# Shaping a small binder for a putative phosphoglycerate mutase

The target is a putative phosphoglycerate mutase from Betaproteobacteria. The site spans two neighbouring helices, rich in alanine and glutamine, and a loop near the C-terminus. The binder is a 76-residue miniprotein. Every structure and outcome here comes from computer prediction, with nothing measured at the bench.

Target sequence: MKTTLCLVRHGETDWNVARRLQGHLDIPLNAIGLQQAAAAACGLISHGFHAIYSSDLLRARQTAQAAAQGLGLSIIEWPALRERHFGLFQGLTAAEAEARFPDAYANYISRQCDYIPPDGGESLAGFASRVHGALMQIVAAHPGQAVLVVTHGGVLHMANRMVTGVPIDEPRDYPIPNAALNWLSYRDGQWRIDHWADQRHLQGALDEI

Starting binder: MYDMSVFAGYSEKQQEIIRMIAEAAYKYPGLSEEELSEKLDKEFKEKGYDTESELFKRFAKIHIYVAKLYYEALAQ

Structure prediction before any mutation:
């Protein structure tokens, strides 16, 4: 049985624009982010989704709620779909983090898989394990079904690495746009990327309107 | 004003629907999503839109929700 996942990075926040690490801080969508959420929802209303999962962080929930309005589904909120916890770097730009915590920041940008940012952070390895486990639980619960998953940029990155087999400590060289649609499938123990970073919904939601 | 830049590639009819929803949400900030939908239904029918179409209903529900939230965020 094939399970289809549509993974969506939440719409834009003011901290995306300012390049501040958000992590588990509960930053809402900005005005553009709300409209991106509407556009993504309109791109989804012709698909036969069985369920909506969302990170329980506000920016993800707001994005998921737009789709829920159009699909007539409720949202399954799930902390396992949260962004990576960045510890004491949360709320900081790269420049602020480097200036305030130069040694900790040097370890952070080294991309060592086991490095844990101070103050409750997650290592890359721990974060990747959490994401993998969450996605495996979703596909196990939804054999033969299509499921919407609204989450964060880091989660999408780990999902991409899970499918491609590229090491998690290798720097990212592909896009993860806000509110784009990322289609994965799972079948017989194997993941596939069916379409990555689909933004066609920004050119029109429905032809027959 | 409601920023239409995200929707600039939409058809003229789709953009009209979004503008009508945004204008109603701005003009009647105290109405619920359901009350706005009921008020807009009359206006959409007068302009000849098929308000009984399932895709139209879904499109409108999404934009009513987002427009209200958009103006609530701006009021802060």
């Amino acid at each position: 049985m094939k399970t289809t996942l549509c993974l969506v990075r939440h719409g834009e926040t003011d901290w995306n624009v300012a390049r501040r690490l958000q992590g588990h801080l509960d930053i809402p969508l900005n005005a553009i982010g709300l409209q991106q959420a509407a556009a993504a929802a309109c791109g989804l209303i012709s698909h036969g989704f069985h369920a909506i999962y969302s990170s329980d962080l506000l920016r993800a929930r707001q994005t998921a709620q737009a789709a829920a309005q159009g699909l007539g589904l409720s949202i399954i909120e799930w902390p396992a779909l949260r962004e990576r916890h960045f510890g004491l770097f949360q709320g900081l730009t790269a420049a602020e983090a480097e200036a305030r915590f130069p040694d900790a920041y040097a370890n952070y940008i080294s991309r060592q898989c086991d490095y844990i940012p101070p103050d409750g952070g997650e290592s890359l390895a721990g974060f990747a394990s959490r994401v993998h486990g969450a996605l495996m639980q979703i596909v196990a619960a939804h054999p033969g079904q299509a499921v919407l998953v609204v989450t964060h940029g880091g989660v999408l990155h780990m999902a991409n690495r899970m499918v491609t087999g590229v090491p998690i400590d290798e720097p990212r060289d592909y896009p993860i746009p806000n509110a784009a649609l990322n289609w994965l499938s799972y079948r017989d123990g194997q993941w596939r990327i069916d379409h990555w970073a689909d933004q066609r919904h920004l050119q029109g939601a429905l032809d027959e309107i | 004003m409601y920023d239409m830049s995200v929707f600039a590639g939409y058809s003229e009819k789709q953009q009209e629907i979004i503008r009508m929803i945004a204008e109603a949400a701005y003009k009647y900030p105290g109405l619920s999503e359901e009350e706005l939908s009921e008020k807009l239904d009359k206006e959409f029918k007068e302009k000849g839109y098929d308000t009984e179409s399932e895709l139209f209903k879904r499109f409108a529900k999404i934009h009513i929700y987002v427009a209200k939230l958009y103006y609530e965020a701006l009021a802060q």

At the outset, the binder's helix 3 lies along the target helices, while its N-terminal loop reaches target Gln35 and His201. Replacements always refer to the binder, and each trial is built on and compared with the running best.

## The N-terminal loop and helix 3

Q: What happens in the first trial, with Gly9→Lys and Tyr65→Phe?

A: The modelled interface improves. In the loop, Lys9 rests against target Gln203, which glycine only grazed. On helix 3, Phe65 keeps tyrosine's contacts with target Gln65, Ala66 and Gln69, suggesting that the hydroxyl is dispensable. Binder Lys61 and Ile62 also reach target Gln69. Neither replacement is tested alone, and both carry forward.

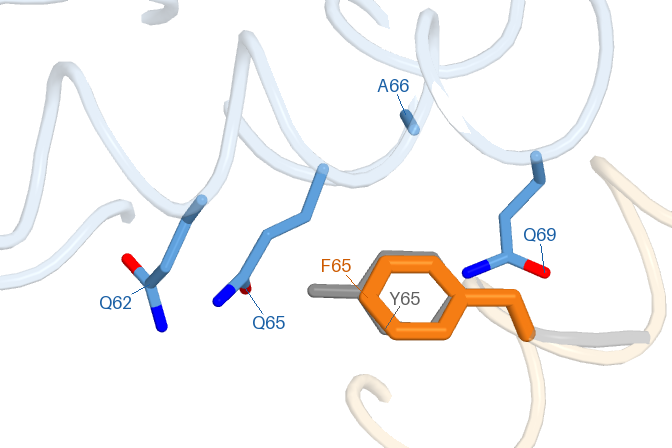
Tyr65→Phe beside target Gln65, Ala66 and Gln69, with the old side chain gray, the new one orange and target residues blue. Dashes in these pictures mark polar contacts in a single prediction; the text follows the consensus of the predictions, so the two can differ.

Q: How does the design respond to Tyr10→Trp and Ala73→Leu?

A: The pair is predicted to be beneficial and enters the running best. Trp10 preserves the hydrogen bond to the backbone of target His201 and trades Leu202 for Ala39, Cys42 and Ala205. Near the end of helix 3, Leu73 meets target Asn30, Ala31 and Leu34, where alanine had no steady contact. Both larger side chains plausibly bury more nonpolar surface.

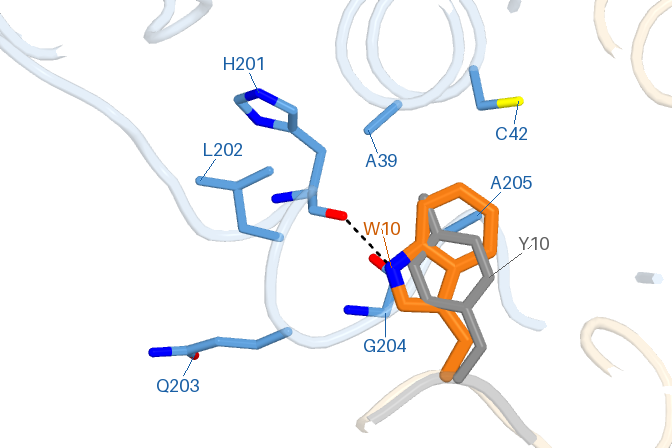
Tyr10→Trp with target Ala39, Cys42 and His201 through Ala205.

Q: What follows from Ser5→Ala and Trp10→Leu?

A: The modelled interface deteriorates sharply. Position 5 has no steady contact in either form, whereas Leu10 loses all of tryptophan's. Leucine is shorter and its side chain cannot donate a hydrogen bond, making it the likelier cause.

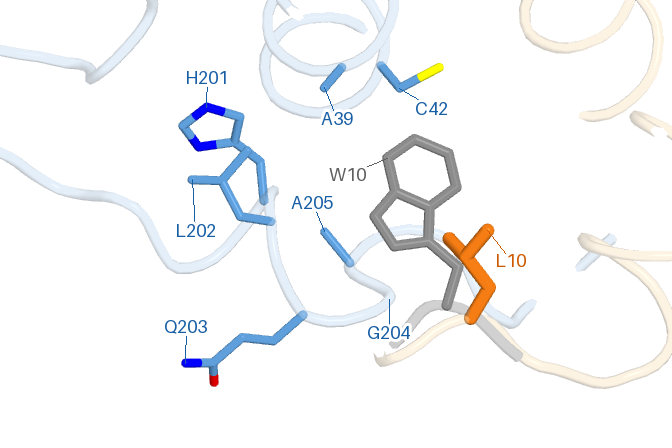
Trp10→Leu with target Ala39, Cys42 and His201 through Ala205.

Q: What if histidine enters twice, as Tyr2→His and Phe65→His?

A: This is predicted to be strongly deleterious. His2 loses a faint touch on target Gln35, and the smaller, more polar ring of His65 misses target Ala66. The loop makes new contacts, but gives up the hydrogen bonds from binder Asp3 to target Gln35 and from Trp10 to target His201.

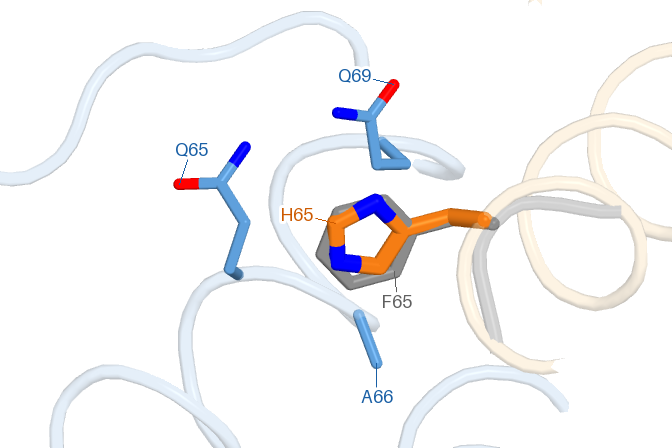
Phe65→His beside target Gln65, Ala66 and Gln69.

Q: How do Tyr2→Ser, Trp10→Thr and Ile62→Trp fare?

A: The modelled interface deteriorates severely, and no reliable pose emerges. Previously, Ile62 sat among target Ala38, Ala41, Cys42, Gln69 and Gly70. Tryptophan may be too bulky there, though losing the ring at position 10 could also be responsible.

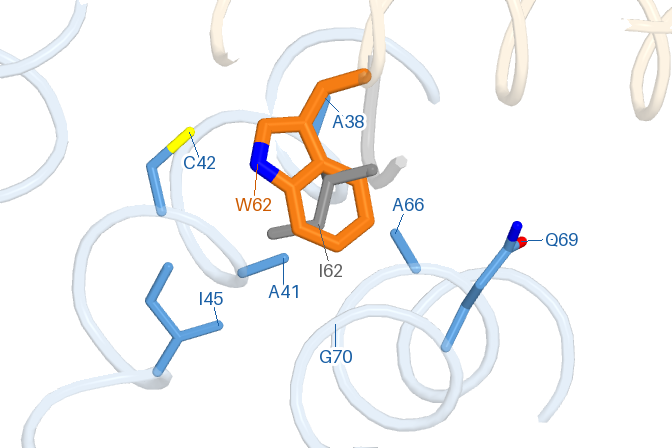
Ile62→Trp with target Ala38, Ala41, Cys42 and Gly70.

## Along helix 3

Q: What comes of Phe56→Tyr and Leu73→Phe?

A: The predicted effect is deleterious. Position 56 only brushes target Ile209 either way. Phe73 retains target Asn30 and Ala31 but loses Leu34, so a flat ring may fit this spot less well than branched leucine.

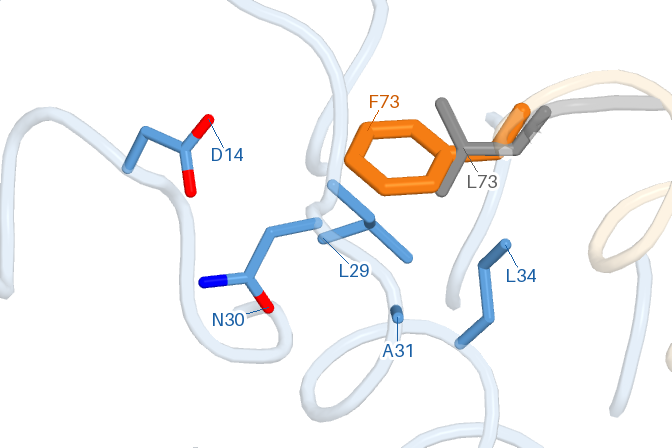
Leu73→Phe beside target Asn30, Ala31 and Leu34.

Q: And Lys61→Leu together with Tyr70→Gln?

A: The modelled interface deteriorates. Leu61 scarcely reaches target Gln69, against which the longer lysine lay. Gln70 keeps target Ala31 but exchanges Gln35 for Leu34. A polar amide may cover this surface less well than a ring, although either replacement could matter.

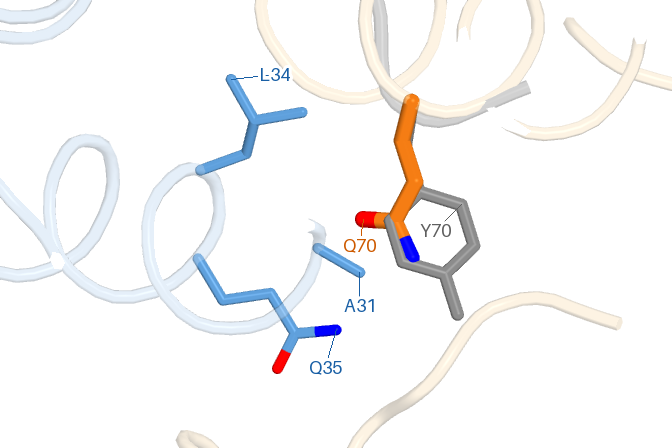
Tyr70→Gln beside target Ala31, Leu34 and Gln35.

Q: What do Arg58→Thr and Phe65→Val do?

A: Together they are predicted to be highly deleterious. Thr58 still touches target Ile45 and Gly70 but lacks arginine's hydrogen bond to the Ile45 backbone. Val65, like histidine earlier, misses target Ala66. Both shorter side chains probably lack the necessary reach.

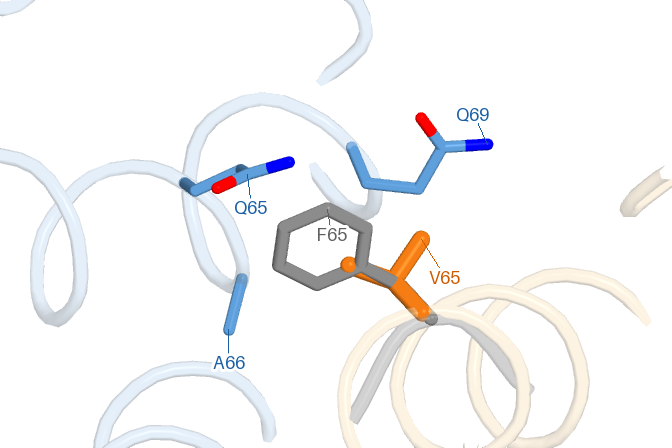
Phe65→Val beside target Gln65, Ala66 and Gln69.

Q: Where do Leu55→Gln and Arg58→Trp lead?

A: Here the modelled interface deteriorates. Gln55 leaves target Ile45 and only skims Glu208 and Ile209. Trp58 adds contact with target Cys42 but, like threonine, forfeits the backbone hydrogen bond. Extra packing may be a poor substitute for that bond.

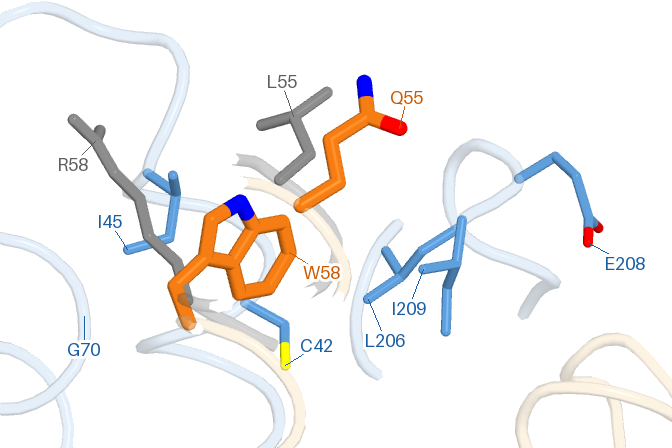
Arg58→Trp and Leu55→Gln with target Cys42, Ile45, Gly70, Glu208 and Ile209.

## The loop and helices 1 and 2

Q: What is the effect of Asp3→Ala, Lys9→His and Ile17→Gln?

A: The trio is predicted to be deleterious, and the binder shifts on the target. Ala3 loses the backbone hydrogen bond to target Gln35, His9 leaves target Gln203, and Gln17 in helix 1 loses a marginal contact with target Ile209. Binder Val6 and Phe7 also leave target Gln35. Alanine has the same backbone groups as aspartate, so the lost bond may reflect a change in loop position.

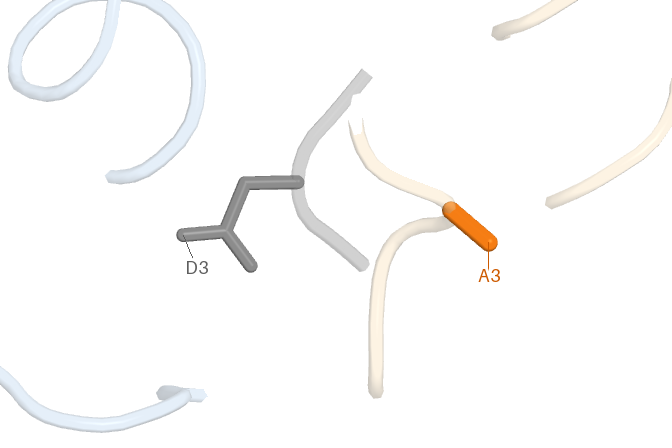
Asp3→Ala, with the old binder laid onto the new pose and no target residue near enough to draw.

Q: What about Gln14→Asn, Glu23→Asp and Lys39→Tyr?

A: The prediction is neutral, and the running best stays. In helix 1, Asn14 swaps packing against target Ile209 for hydrogen bonds to the backbone of Asp207 and Ile209. Positions 23 and 39 make no steady contact before or after. Bonds to a chain end, which is often mobile, may be worth little.

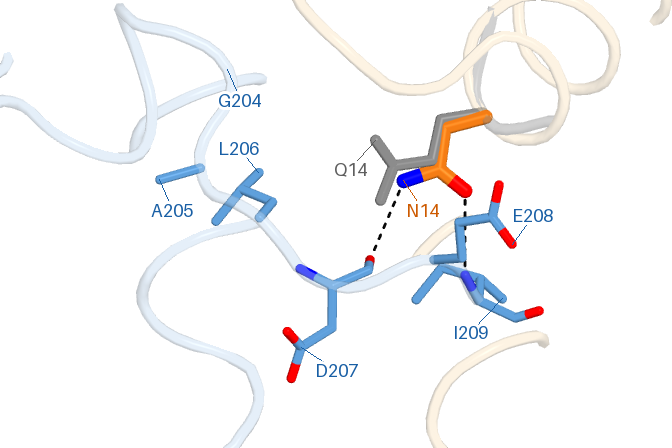
Gln14→Asn beside target Gly204 through Ile209.

## Helix 3 and its flanks

Q: How does the binder take Lys9→Gln and Ile62→Tyr?

A: The modelled interface deteriorates greatly, leaving no trustworthy pose from which to read contacts. Lys9 had lain against target Gln203, and Ile62 against the small residues of both target helices. As with tryptophan, a large ring at 62 may hold the surfaces apart, but this replacement is never isolated.

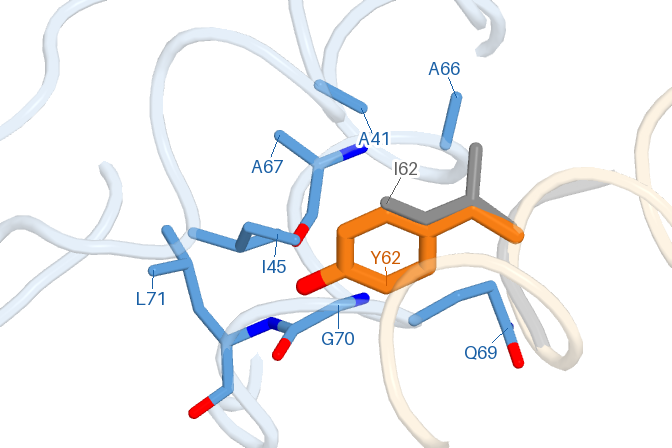
Ile62→Tyr laid onto the earlier design's pose, with target Ala41, Ile45, Ala66 and Gly70.

Q: What results from Asp3→Glu, Ser5→Ala and Tyr70→Pro?

A: The set is predicted to be severely deleterious, with the binder's placement uncertain. Tyr70 had covered target Ala31 and Gln35. Proline removes that ring and lacks the backbone NH a helix needs, so it is the natural suspect, although Glu3 might also disturb the loop.

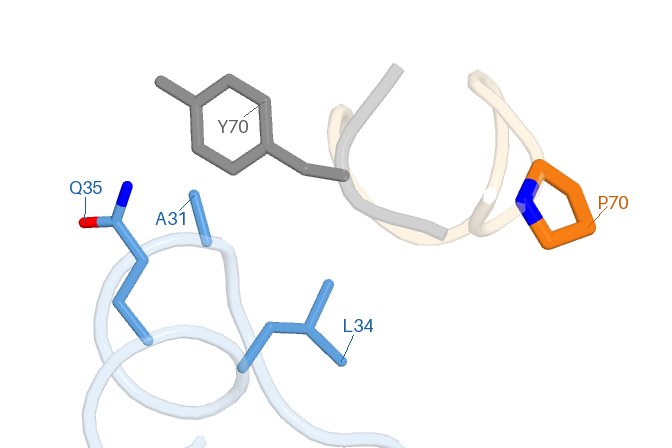
Tyr70→Pro laid onto the earlier design's pose, with target Ala31, Leu34 and Gln35.

Q: What happens with Glu33→Gln, Leu55→Glu and Leu69→Gln?

A: The modelled interface improves, and all three carry forward. In helix 2, Gln33 forms a hydrogen bond with target Gln69, which glutamate barely reached; an amide can both donate and accept. Binder Gln69 keeps leucine's contact with target Leu34, and binder Tyr2 settles against target Gln35. Glu55 largely lets go of target Ile45, so that packing seems expendable. The new bond may explain the gain, but the credit cannot be divided.

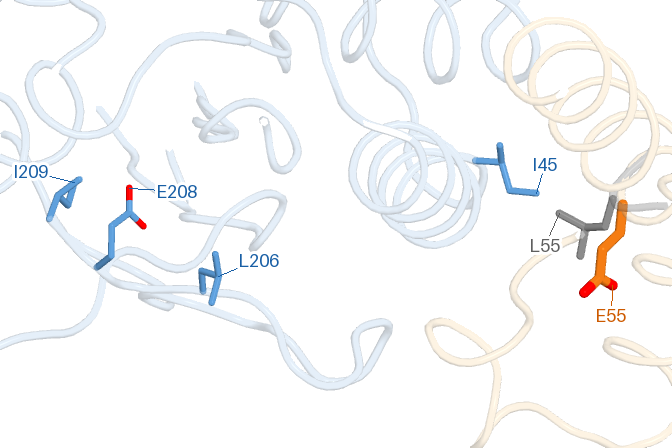
Leu55→Glu with target Ile45, Leu206, Glu208 and Ile209.

Q: How do Val6→Thr, Trp10→Met and Tyr70→Gln turn out?

A: They are predicted to be strongly deleterious. Thr6 gains a hydrogen bond to target Gln35 but loses Gln36, and Gln70 bonds to the backbone of target Ala31 while leaving Gln35. Met10 keeps only target Cys42, losing Ala39 and the His201 bond. The new polar contacts apparently cannot make up for the missing rings.

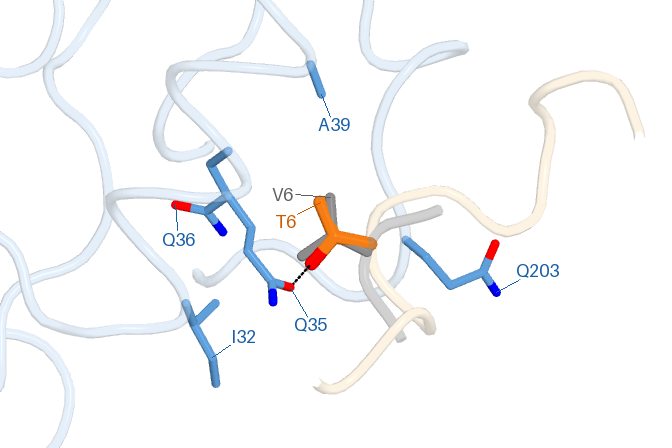
Val6→Thr beside target Ile32, Gln35, Gln36 and Ala39.

Q: What do Val6→Gln and Val66→Phe bring?

A: The modelled interface deteriorates substantially. Gln6 abandons target Gln35 and Gln36. On helix 3, Phe66 adds target Ala37 and Ala66 to valine's Leu34 and Ala38. Binder Met4 moves onto the target, while Trp10 loses target Ala39 and its His201 bond. Either replacement could have displaced the loop.

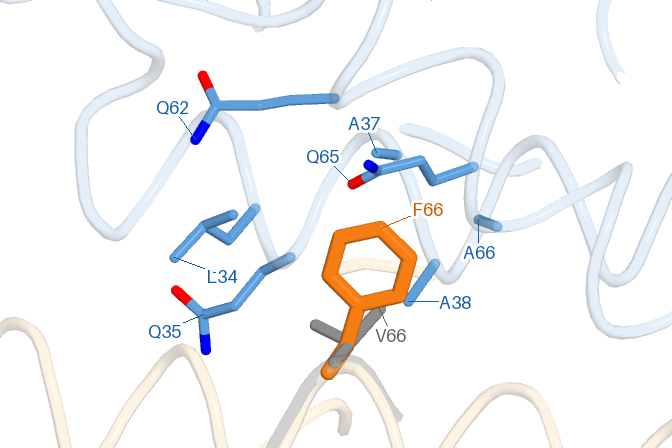
Val66→Phe with target Leu34, Ala37, Ala38 and Ala66.

## What this target wants from a binder

The overall best design carries Gly9→Lys, Tyr10→Trp, Glu33→Gln, Leu55→Glu, Tyr65→Phe, Leu69→Gln and Ala73→Leu. Its modelled interface is confidently placed and greatly improved over the start.

Final binder: MYDMSVFAKWSEKQQEIIRMIAEAAYKYPGLSQEELSEKLDKEFKEKGYDTESEEFKRFAKIHIFVAKQYYELLAQ

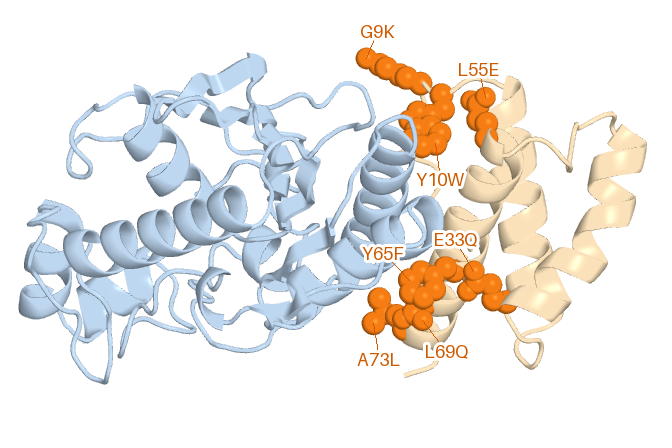
The final complex, with the target pale blue, the binder pale orange and side chains that differ from the start as orange spheres.

Since replacements came in groups, preferences at single positions are inferences. On helix 3, the predictions favor compact aliphatic side chains at 62 and 66 against the small residues around target Ala38, and leucine at 73 against target Leu34. They favor six-membered aromatic rings at 65 and 70, covering target Ala66 and Gln35 respectively. Arg58 supplies a hydrogen bond to the target's Ile45 backbone, while Lys61 and helix 2's Gln33 attend target Gln69. Binder positions 55 and 69 tolerate polar residues.

In the loop, the predictions favor a large, hydrogen-bonding aromatic at 10, with tryptophan spanning target Ala39, Cys42 and His201. Asp3, Val6 and Phe7 hold target Gln35, and Lys9 rests on target Gln203. The changes to avoid are large rings at 62 or 66, smaller nonaromatic residues at 10, proline within helix 3, and added contacts that cost the backbone hydrogen bonds to target Gln35, Ile45 or His201.